Side-chain replacements in an antibody Fv against a peptide ABC transporter substrate-binding protein from Cyanobacteriota

Target sequence: MAKDCLIEPLNDTQPDSDPTDDRENREPVRIMVVGSRQGITTVVNWLVRLGFAQMADWSDLQRAPNTGQWMRVLTKWLHKN

Starting Fv, numbered sequentially along each chain: VH: DVQLQESGPSLVKPSQTLSLTCSVTGDSVTSGLQSWIRKFPGNRLEYMGYVDSDGLTAYNPSLKSRISITRDTSKNQYYLDLNSVTTEDTATYYCANMDDFYWGQGTLVTVSA VL: DIVLTQSPATLSVTPGNSVSLSCRASQSVQKNLHWYQQKSHESPRLLIKYATTRASGIPSRFSGSGSGTDFTLSINSVETEDFGMYFCQQDFTEKFTFGGGTKLEIK

The two are predicted to dock like this:
């Protein structure tokens, strides 16, 4: 059974601000906002206004796994304890 | 029947703004992704951008500083403005609904001094 | 941006033979890949939507296959009206792109 609408790994979206590879000390957490383009814009704007993320940190709109909707993805790099 | 029809000048001088109109009949201009596509000499197609049902736009990054796509729901039309044109912008311009896959017939625009 | 690479650039065929046209995406577009035909002086005509679904009114000799990054348009028993340009297009991301096209010409 094909799962063509599943999100594939986003290895090329890792932040460029890390001057060395210490990925063993950080882990990615991905936040997906799924819905209509307008709904996503509303929620993303709220999160930006609240200071949770910058607008540029969000991916471009892309298709969600259930092909009738859109999504944006935000990756937060969290420090491992 | 849904029909899309491009209108505007066939000749534009370099450095000017290319302005085109797409007139939509048989459906609302707010239905789907109201798009502009162009075909260069040599048969290359370039997706220029769209305005969606909510008025949100998405533009080809190579055109982003020069392109504007707008609409007028009372006239059931949407528009392309492409600023600062050069001879490399000579192409056949199509309006299209890229959700429902309706295309206009295309209009050739030549950019020449 | 997602680059769609079509091959071959030109395909010469005798009417009655079958052909396959390739489109490769630089990253997965799932099934958000569409095929168009464009004859001289005409608008693009949708052939296949969502990789495999034939558009209304398209002859059964046209078929599409693939998902992810590799896609094929097949034309079984090419007819003389089939000659022209063929393009693939993705709408997986909001920044849609077209392939460079394959010219199908008479041998």

All structures and outcomes described here are computed predictions, not experimental measurements.

Mutant 1. The modeled complex suggests that L to F at heavy-chain position 56, together with D to T at light-chain position 91, does not change binding relative to the starting design. In CDR-H2, F56 lies against the target's helical residues R37 and Q38, just as the leucine does. In CDR-L3, D91 forms a salt bridge and a backbone hydrogen bond with target R63, whereas the neutral threonine only grazes that residue. The salt bridge may be dispensable here, or the larger ring at position 56 may compensate for its loss. The starting design remains the working design.

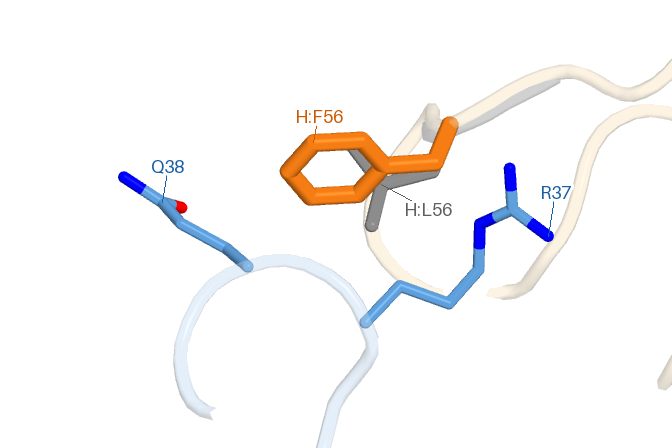
Heavy-chain L to F at position 56 beside target R37 and Q38, with the old binder laid onto the new pose, the old side chain in gray, the new one in orange and target residues in blue. These views use one predicted model apiece and draw its polar contacts as dashes; the text goes by what most predictions agree on, which may be fewer bonds.

Mutant 2. If D to E at heavy-chain position 54 is engineered into the working design, the target is predicted to find it an unchanged partner. Both acids rest against target Q38 from CDR-H2. Glutamate keeps the charge and adds one methylene group, apparently without reaching anything new. The aspartate stays.

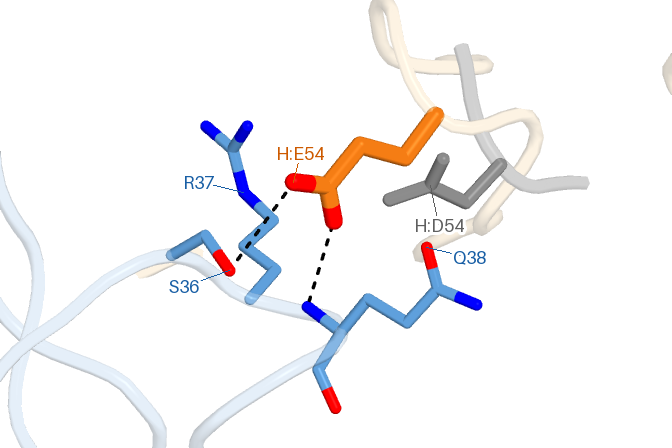
Heavy-chain D to E at position 54, with target S36, R37 and Q38.

Mutant 3. Swapped into the working design, K to N at light-chain position 95 boosts predicted binding. The CDR-L3 lysine packs and forms a salt bridge with target D60, while the asparagine has no persistent partner on the target. The gains lie elsewhere: light-chain E94 now packs against target R37 and W70, and heavy-chain L56 trades its packing on R37 for a backbone hydrogen bond to it. Heavy-chain D52 and D54 lose their packing on target R37 and Q38, respectively. One inference is that releasing the link to D60 lets the loops settle more favorably around R37. N95 is carried forward.

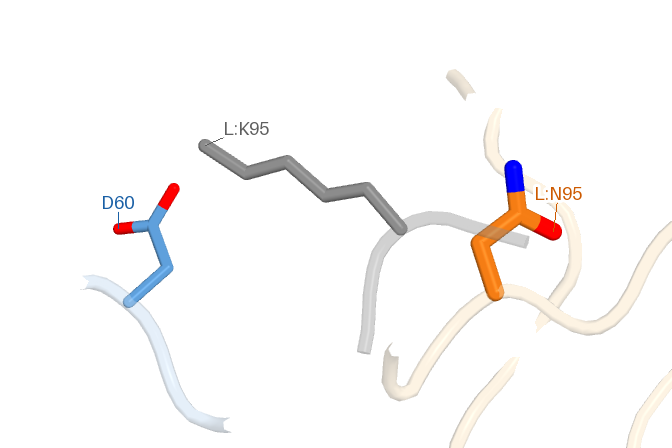
Light-chain K to N at position 95, with target D60.

Mutant 4. Consider Q to T at light-chain position 30, which is expected to leave binding alone. In the starting design this CDR-L1 glutamine hydrogen-bonds to the backbone of target L6, but in the working design it has no lasting target contact. Neither does threonine, so exchanging one polar side chain for another seems to offer nothing. The replacement is not kept.

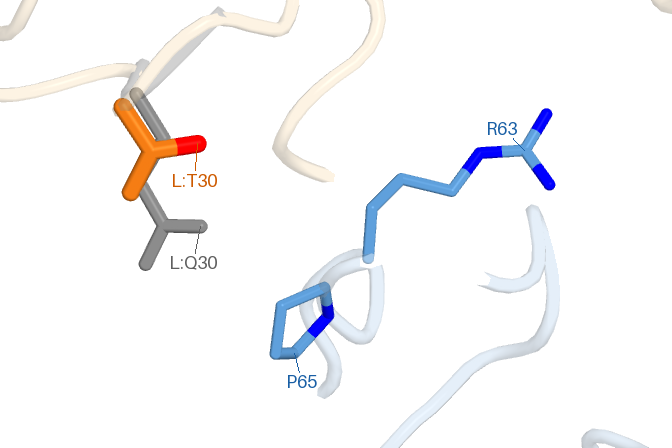
Light-chain Q to T at position 30, with target R63 and P65.

Mutant 5. With L to D at heavy-chain position 33, A to Q at heavy-chain position 58 and F to W at light-chain position 96, predicted binding strength seems lower than for the working design. Beforehand, heavy-chain L33 in CDR-H1 brushes target R63, heavy-chain A58 in CDR-H2 brushes target R37, and light-chain F96 in CDR-L3 packs against target W70. The mutant cannot be placed reliably on the target, so its contacts are unknown. A new charge or added bulk at these sites could disturb the fit, but no single replacement can be blamed. All three are discarded.

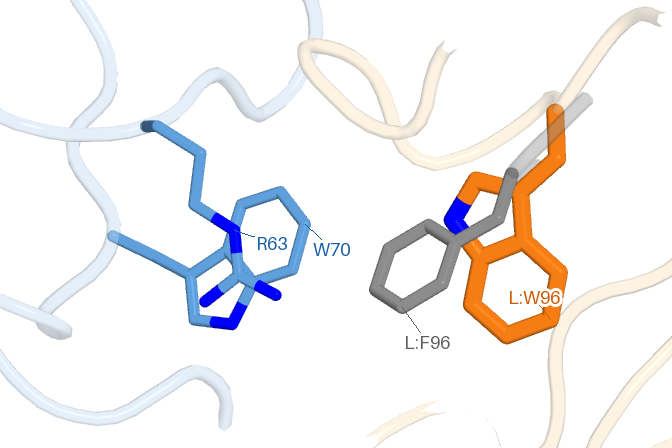
Light-chain F to W at position 96, with target R63 and W70.

Mutant 6. The modeled complex suggests that Y to F at heavy-chain position 50 tightens binding relative to the working design. The CDR-H2 tyrosine packs against target R37, and phenylalanine keeps that contact while also reaching target W70. Light-chain E94 meanwhile stops packing on R37. The two rings differ only by a hydroxyl group, so the site plausibly prefers a fully nonpolar ring, which can lie along an arginine without burying a polar group. F50 joins the working design.

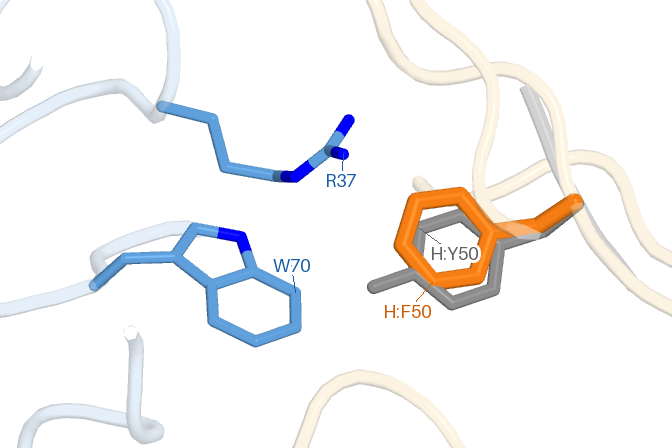
Heavy-chain Y to F at position 50, with target R37 and W70 and the old binder laid onto the new pose.

Mutant 7. If S to G at heavy-chain position 53, Q to L at light-chain position 30 and N to F at light-chain position 32 are engineered in together, the target is predicted to find the Fv a tighter partner. Heavy-chain position 53, in CDR-H2, makes no sustained contact with either residue. In CDR-L1, L30 packs against target P65, which the glutamine does not engage. F32 covers the target's strand residues R63, A64 and G68, where the asparagine only skims R63. Light-chain D91 also gains a backbone hydrogen bond to R63, while heavy-chain F50 and light-chain F96 lose touch with target W70. Proline, alanine and glycine offer a largely nonpolar surface that should suit leucine and a flat ring, although the individual contributions are not separated. All three replacements are carried forward.

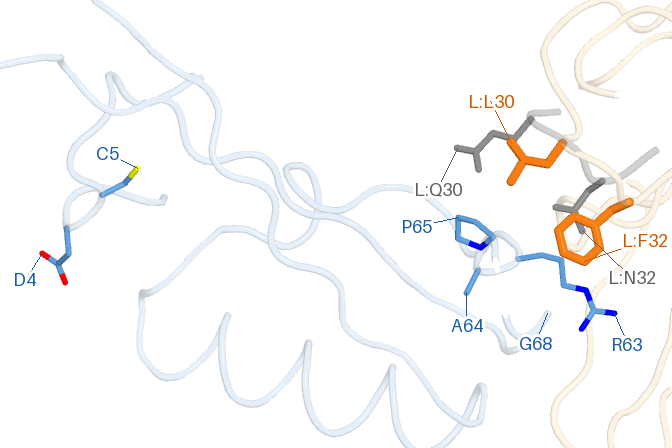
Light-chain N to F at position 32 and Q to L at position 30, with target residues including R63, A64, P65 and G68.

Mutant 8. Swapped into the working design, D to K at heavy-chain position 100 does not alter predicted binding. Neither side chain at this CDR-H3 site holds a contact with the target, which probably explains why even a charge reversal is tolerated. The working design is unchanged.

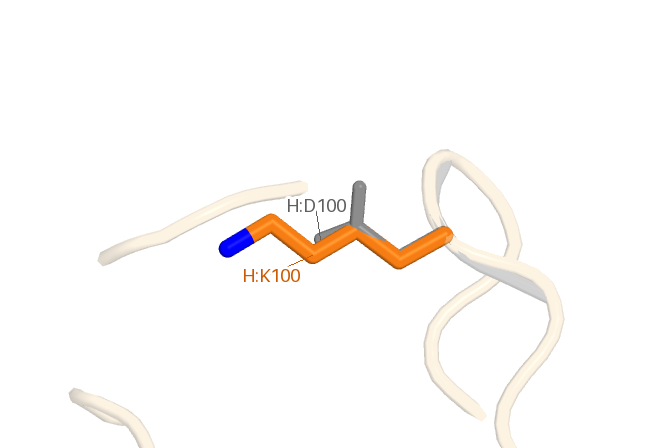
Heavy-chain D to K at position 100, with no target residue near enough to be drawn.

Mutant 9. Consider F to Y at heavy-chain position 50 with R to L at light-chain position 54, a pair expected to worsen binding greatly. The restored tyrosine still packs against target R37, and light-chain position 54, in CDR-L2, has no stable target contact before or after. The pose shifts, however. Heavy-chain L56 and T57 lose their backbone hydrogen bonds to R37, and heavy-chain D99 loses its salt bridge with target R63. L56 picks up packing on target T41, while light-chain E94 gains a backbone hydrogen bond with target L61 but approaches the like-charged target D60. A penalty for the hydroxyl would agree with mutant 6, though an indirect effect of the light-chain replacement cannot be excluded. Neither is kept.

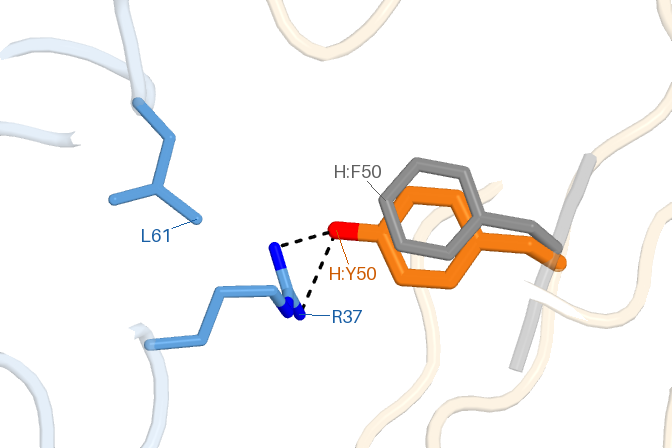
Heavy-chain F to Y at position 50, with target R37 and L61 and the old binder laid onto the new pose.

Mutant 10. Predicted binding strength for the mutant with E to R at light-chain position 94 seems far lower than for the working design. The CDR-L3 glutamate forms a salt bridge with target R37 and packs against target L61 and W70. With arginine, no dependable pose emerges. The likely cause is that a longer, positive side chain both removes the salt bridge and repels R37. E94 is retained.

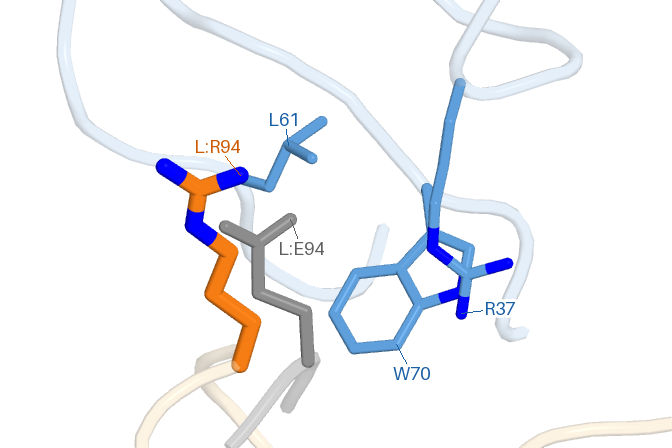
Light-chain E to R at position 94, with target R37, L61 and W70.

Mutant 11. The modeled complex suggests that F to Y at heavy-chain position 50, combined with L to Y at light-chain position 30 and F to N at light-chain position 32, greatly loosens binding. In the working design these three residues pack, respectively, against target R37, target P65 and the target patch of R63, A64 and G68. The mutant's placement is too uncertain to assign new contacts. Two of the replacements reverse earlier ones, and all three put polar groups where nonpolar side chains meet the target, which may account for the combined loss. None is adopted.

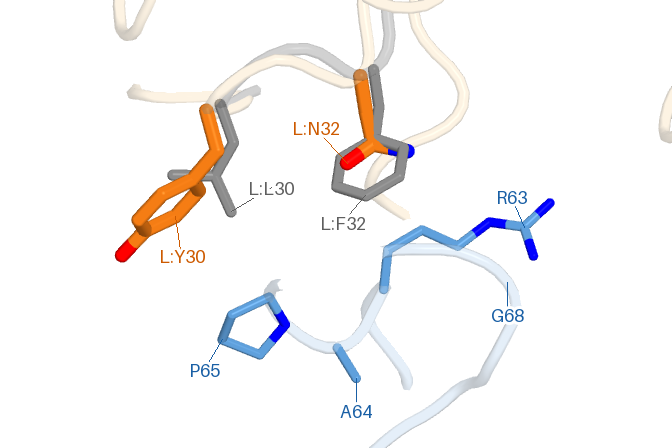
Light-chain F to N at position 32 and L to Y at position 30, with target R63, A64, P65 and G68.

Mutant 12. If D to R at light-chain position 91 is engineered into the working design, the target is predicted to find it a much looser partner. The aspartate's salt bridge and backbone hydrogen bond with target R63 give way to two positive charges in close proximity. Heavy-chain L56 also loses its backbone hydrogen bond to target R37, although light-chain F96 regains packing on target W70. Because neutral threonine is tolerated in mutant 1, albeit in a different background, repulsion or bulk is a more likely explanation than the missing salt bridge alone. D91 stays.

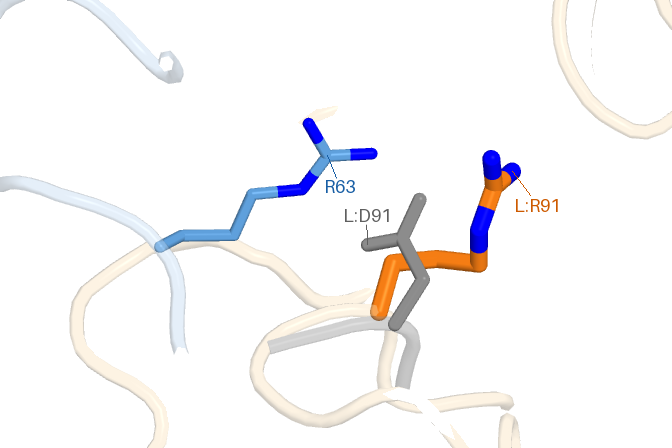
Light-chain D to R at position 91, with target R63 and the old binder laid onto the new pose.

Mutant 13. Swapped into the working design together, L to Y at heavy-chain position 56, F to I at light-chain position 32 and F to L at light-chain position 92 severely impair predicted binding. Heavy-chain L56 ordinarily packs against target R37 and Q38 and makes a backbone hydrogen bond to R37. Light-chain F32 covers target R63, A64 and G68, while F92 in CDR-L3 packs against target Q62 and R63 and pairs backbone to backbone with R63. The mutant yields no trustworthy pose. Since a ring at position 56 is accommodated in mutant 1, suspicion falls on the loss of two flat rings around R63, but this remains an inference. The set is dropped.

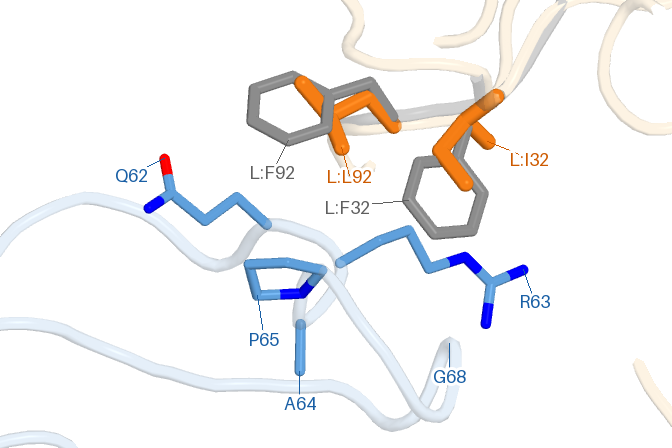
Light-chain F to L at position 92 and F to I at position 32, with target Q62, R63, A64, P65 and G68 and the mutant laid onto the earlier design's pose.

Mutant 14. Consider D to T at heavy-chain position 54 with F to D at light-chain position 32, which together are expected to worsen binding sharply. Heavy-chain D54 only lightly meets target S36 and Q38, and threonine keeps just the faint Q38 contact. Light-chain D32 still packs against target R63, but forms no salt bridge with it and leaves A64 and G68 uncovered. Light-chain L30 loses target P65, heavy-chain L56 loses its hydrogen bond to target R37, and light-chain E94 loses target W70 while gaining a backbone hydrogen bond with target L61. The larger local change is at position 32, suggesting that this patch needs broad nonpolar coverage more than a countercharge. Both replacements are set aside.

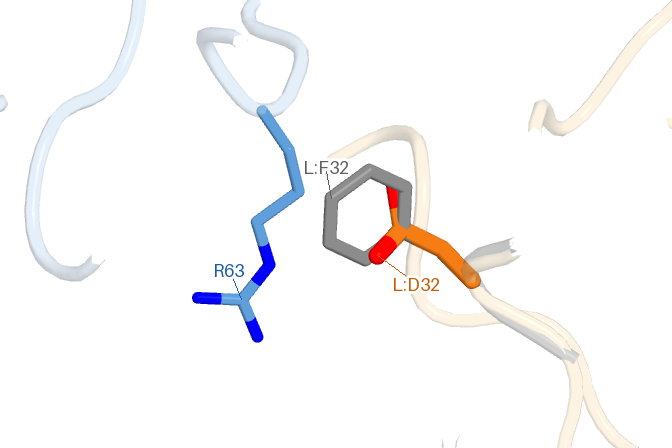
Light-chain F to D at position 32, with target R63 and the old binder laid onto the new pose.

Mutant 15. With L to W at heavy-chain position 33 and D to K at heavy-chain position 100, predicted binding strength seems higher than for the working design. The CDR-H1 leucine hardly reaches target R63 and W70, whereas tryptophan packs against both. Light-chain F96 also recovers its contact with W70, while heavy-chain D99 loses its salt bridge with R63. K100 still has no regular target contact, and the same replacement alone is neutral in mutant 8, so the gain most likely belongs to W33. Its broad indole ring probably fills space between the arginine and the target's tryptophan that leucine leaves open. Both replacements are carried forward.

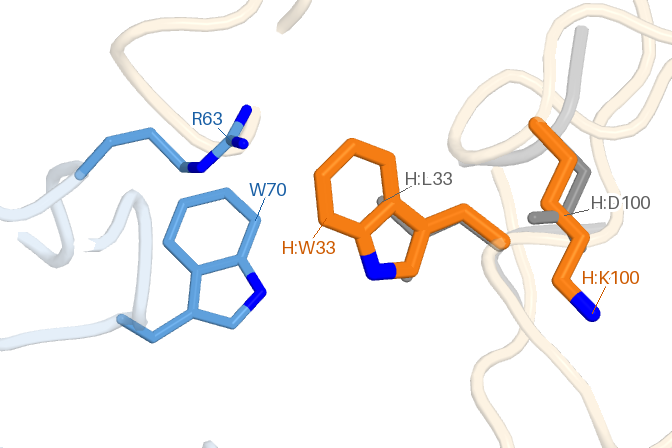
Heavy-chain L to W at position 33 and D to K at position 100, with target R63 and W70.

Mutant 15 is the best design overall, with a confidently modeled interface and predicted binding far stronger than that of the starting Fv. It carries heavy-chain W33, F50, G53 and K100 and light-chain L30, F32 and N95.

Final Fv: VH: DVQLQESGPSLVKPSQTLSLTCSVTGDSVTSGWQSWIRKFPGNRLEYMGFVDGDGLTAYNPSLKSRISITRDTSKNQYYLDLNSVTTEDTATYYCANMDKFYWGQGTLVTVSA VL: DIVLTQSPATLSVTPGNSVSLSCRASQSVLKFLHWYQQKSHESPRLLIKYATTRASGIPSRFSGSGSGTDFTLSINSVETEDFGMYFCQQDFTENFTFGGGTKLEIK

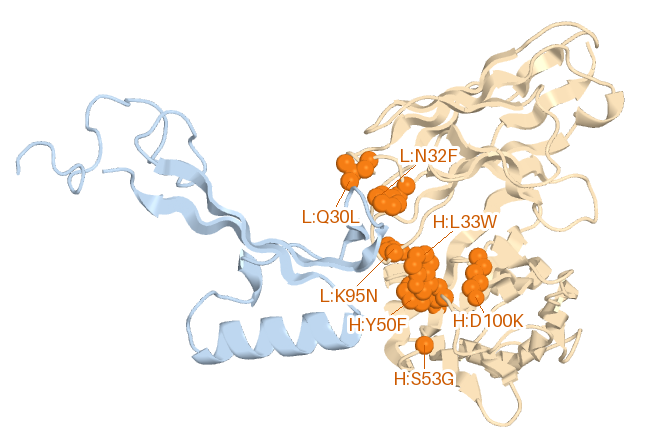
The whole final complex, with the target in pale blue, the binder in pale orange and side chains that differ from the start as orange spheres.

The predictions favor a binder that surrounds target R37 and R63 with both acids and aromatic rings. At R37, heavy-chain D52 and light-chain E94 supply salt bridges, heavy-chain F50 supplies a nonpolar ring, and heavy-chain L56 and T57 make backbone hydrogen bonds. At R63, light-chain D91 provides the countercharge, while heavy-chain W33 and light-chain F32 and F92 provide the rings. Nonpolar side chains are also favored on the neighboring surface, with light-chain F32 over target A64 and G68, light-chain L30 on target P65, and heavy-chain W33 and light-chain F96 on target W70.

The predictions disfavor arginine at light-chain positions 91 and 94, and tyrosine in place of phenylalanine at heavy-chain position 50. Every mutant that gives up light-chain F32 fares much worse, although each also carries other replacements. Not every salt bridge needs preserving, since asparagine is favored at light-chain position 95 over a lysine paired with target D60. Heavy-chain position 54 accepts either acid, and heavy-chain position 100 either charge, with little predicted effect.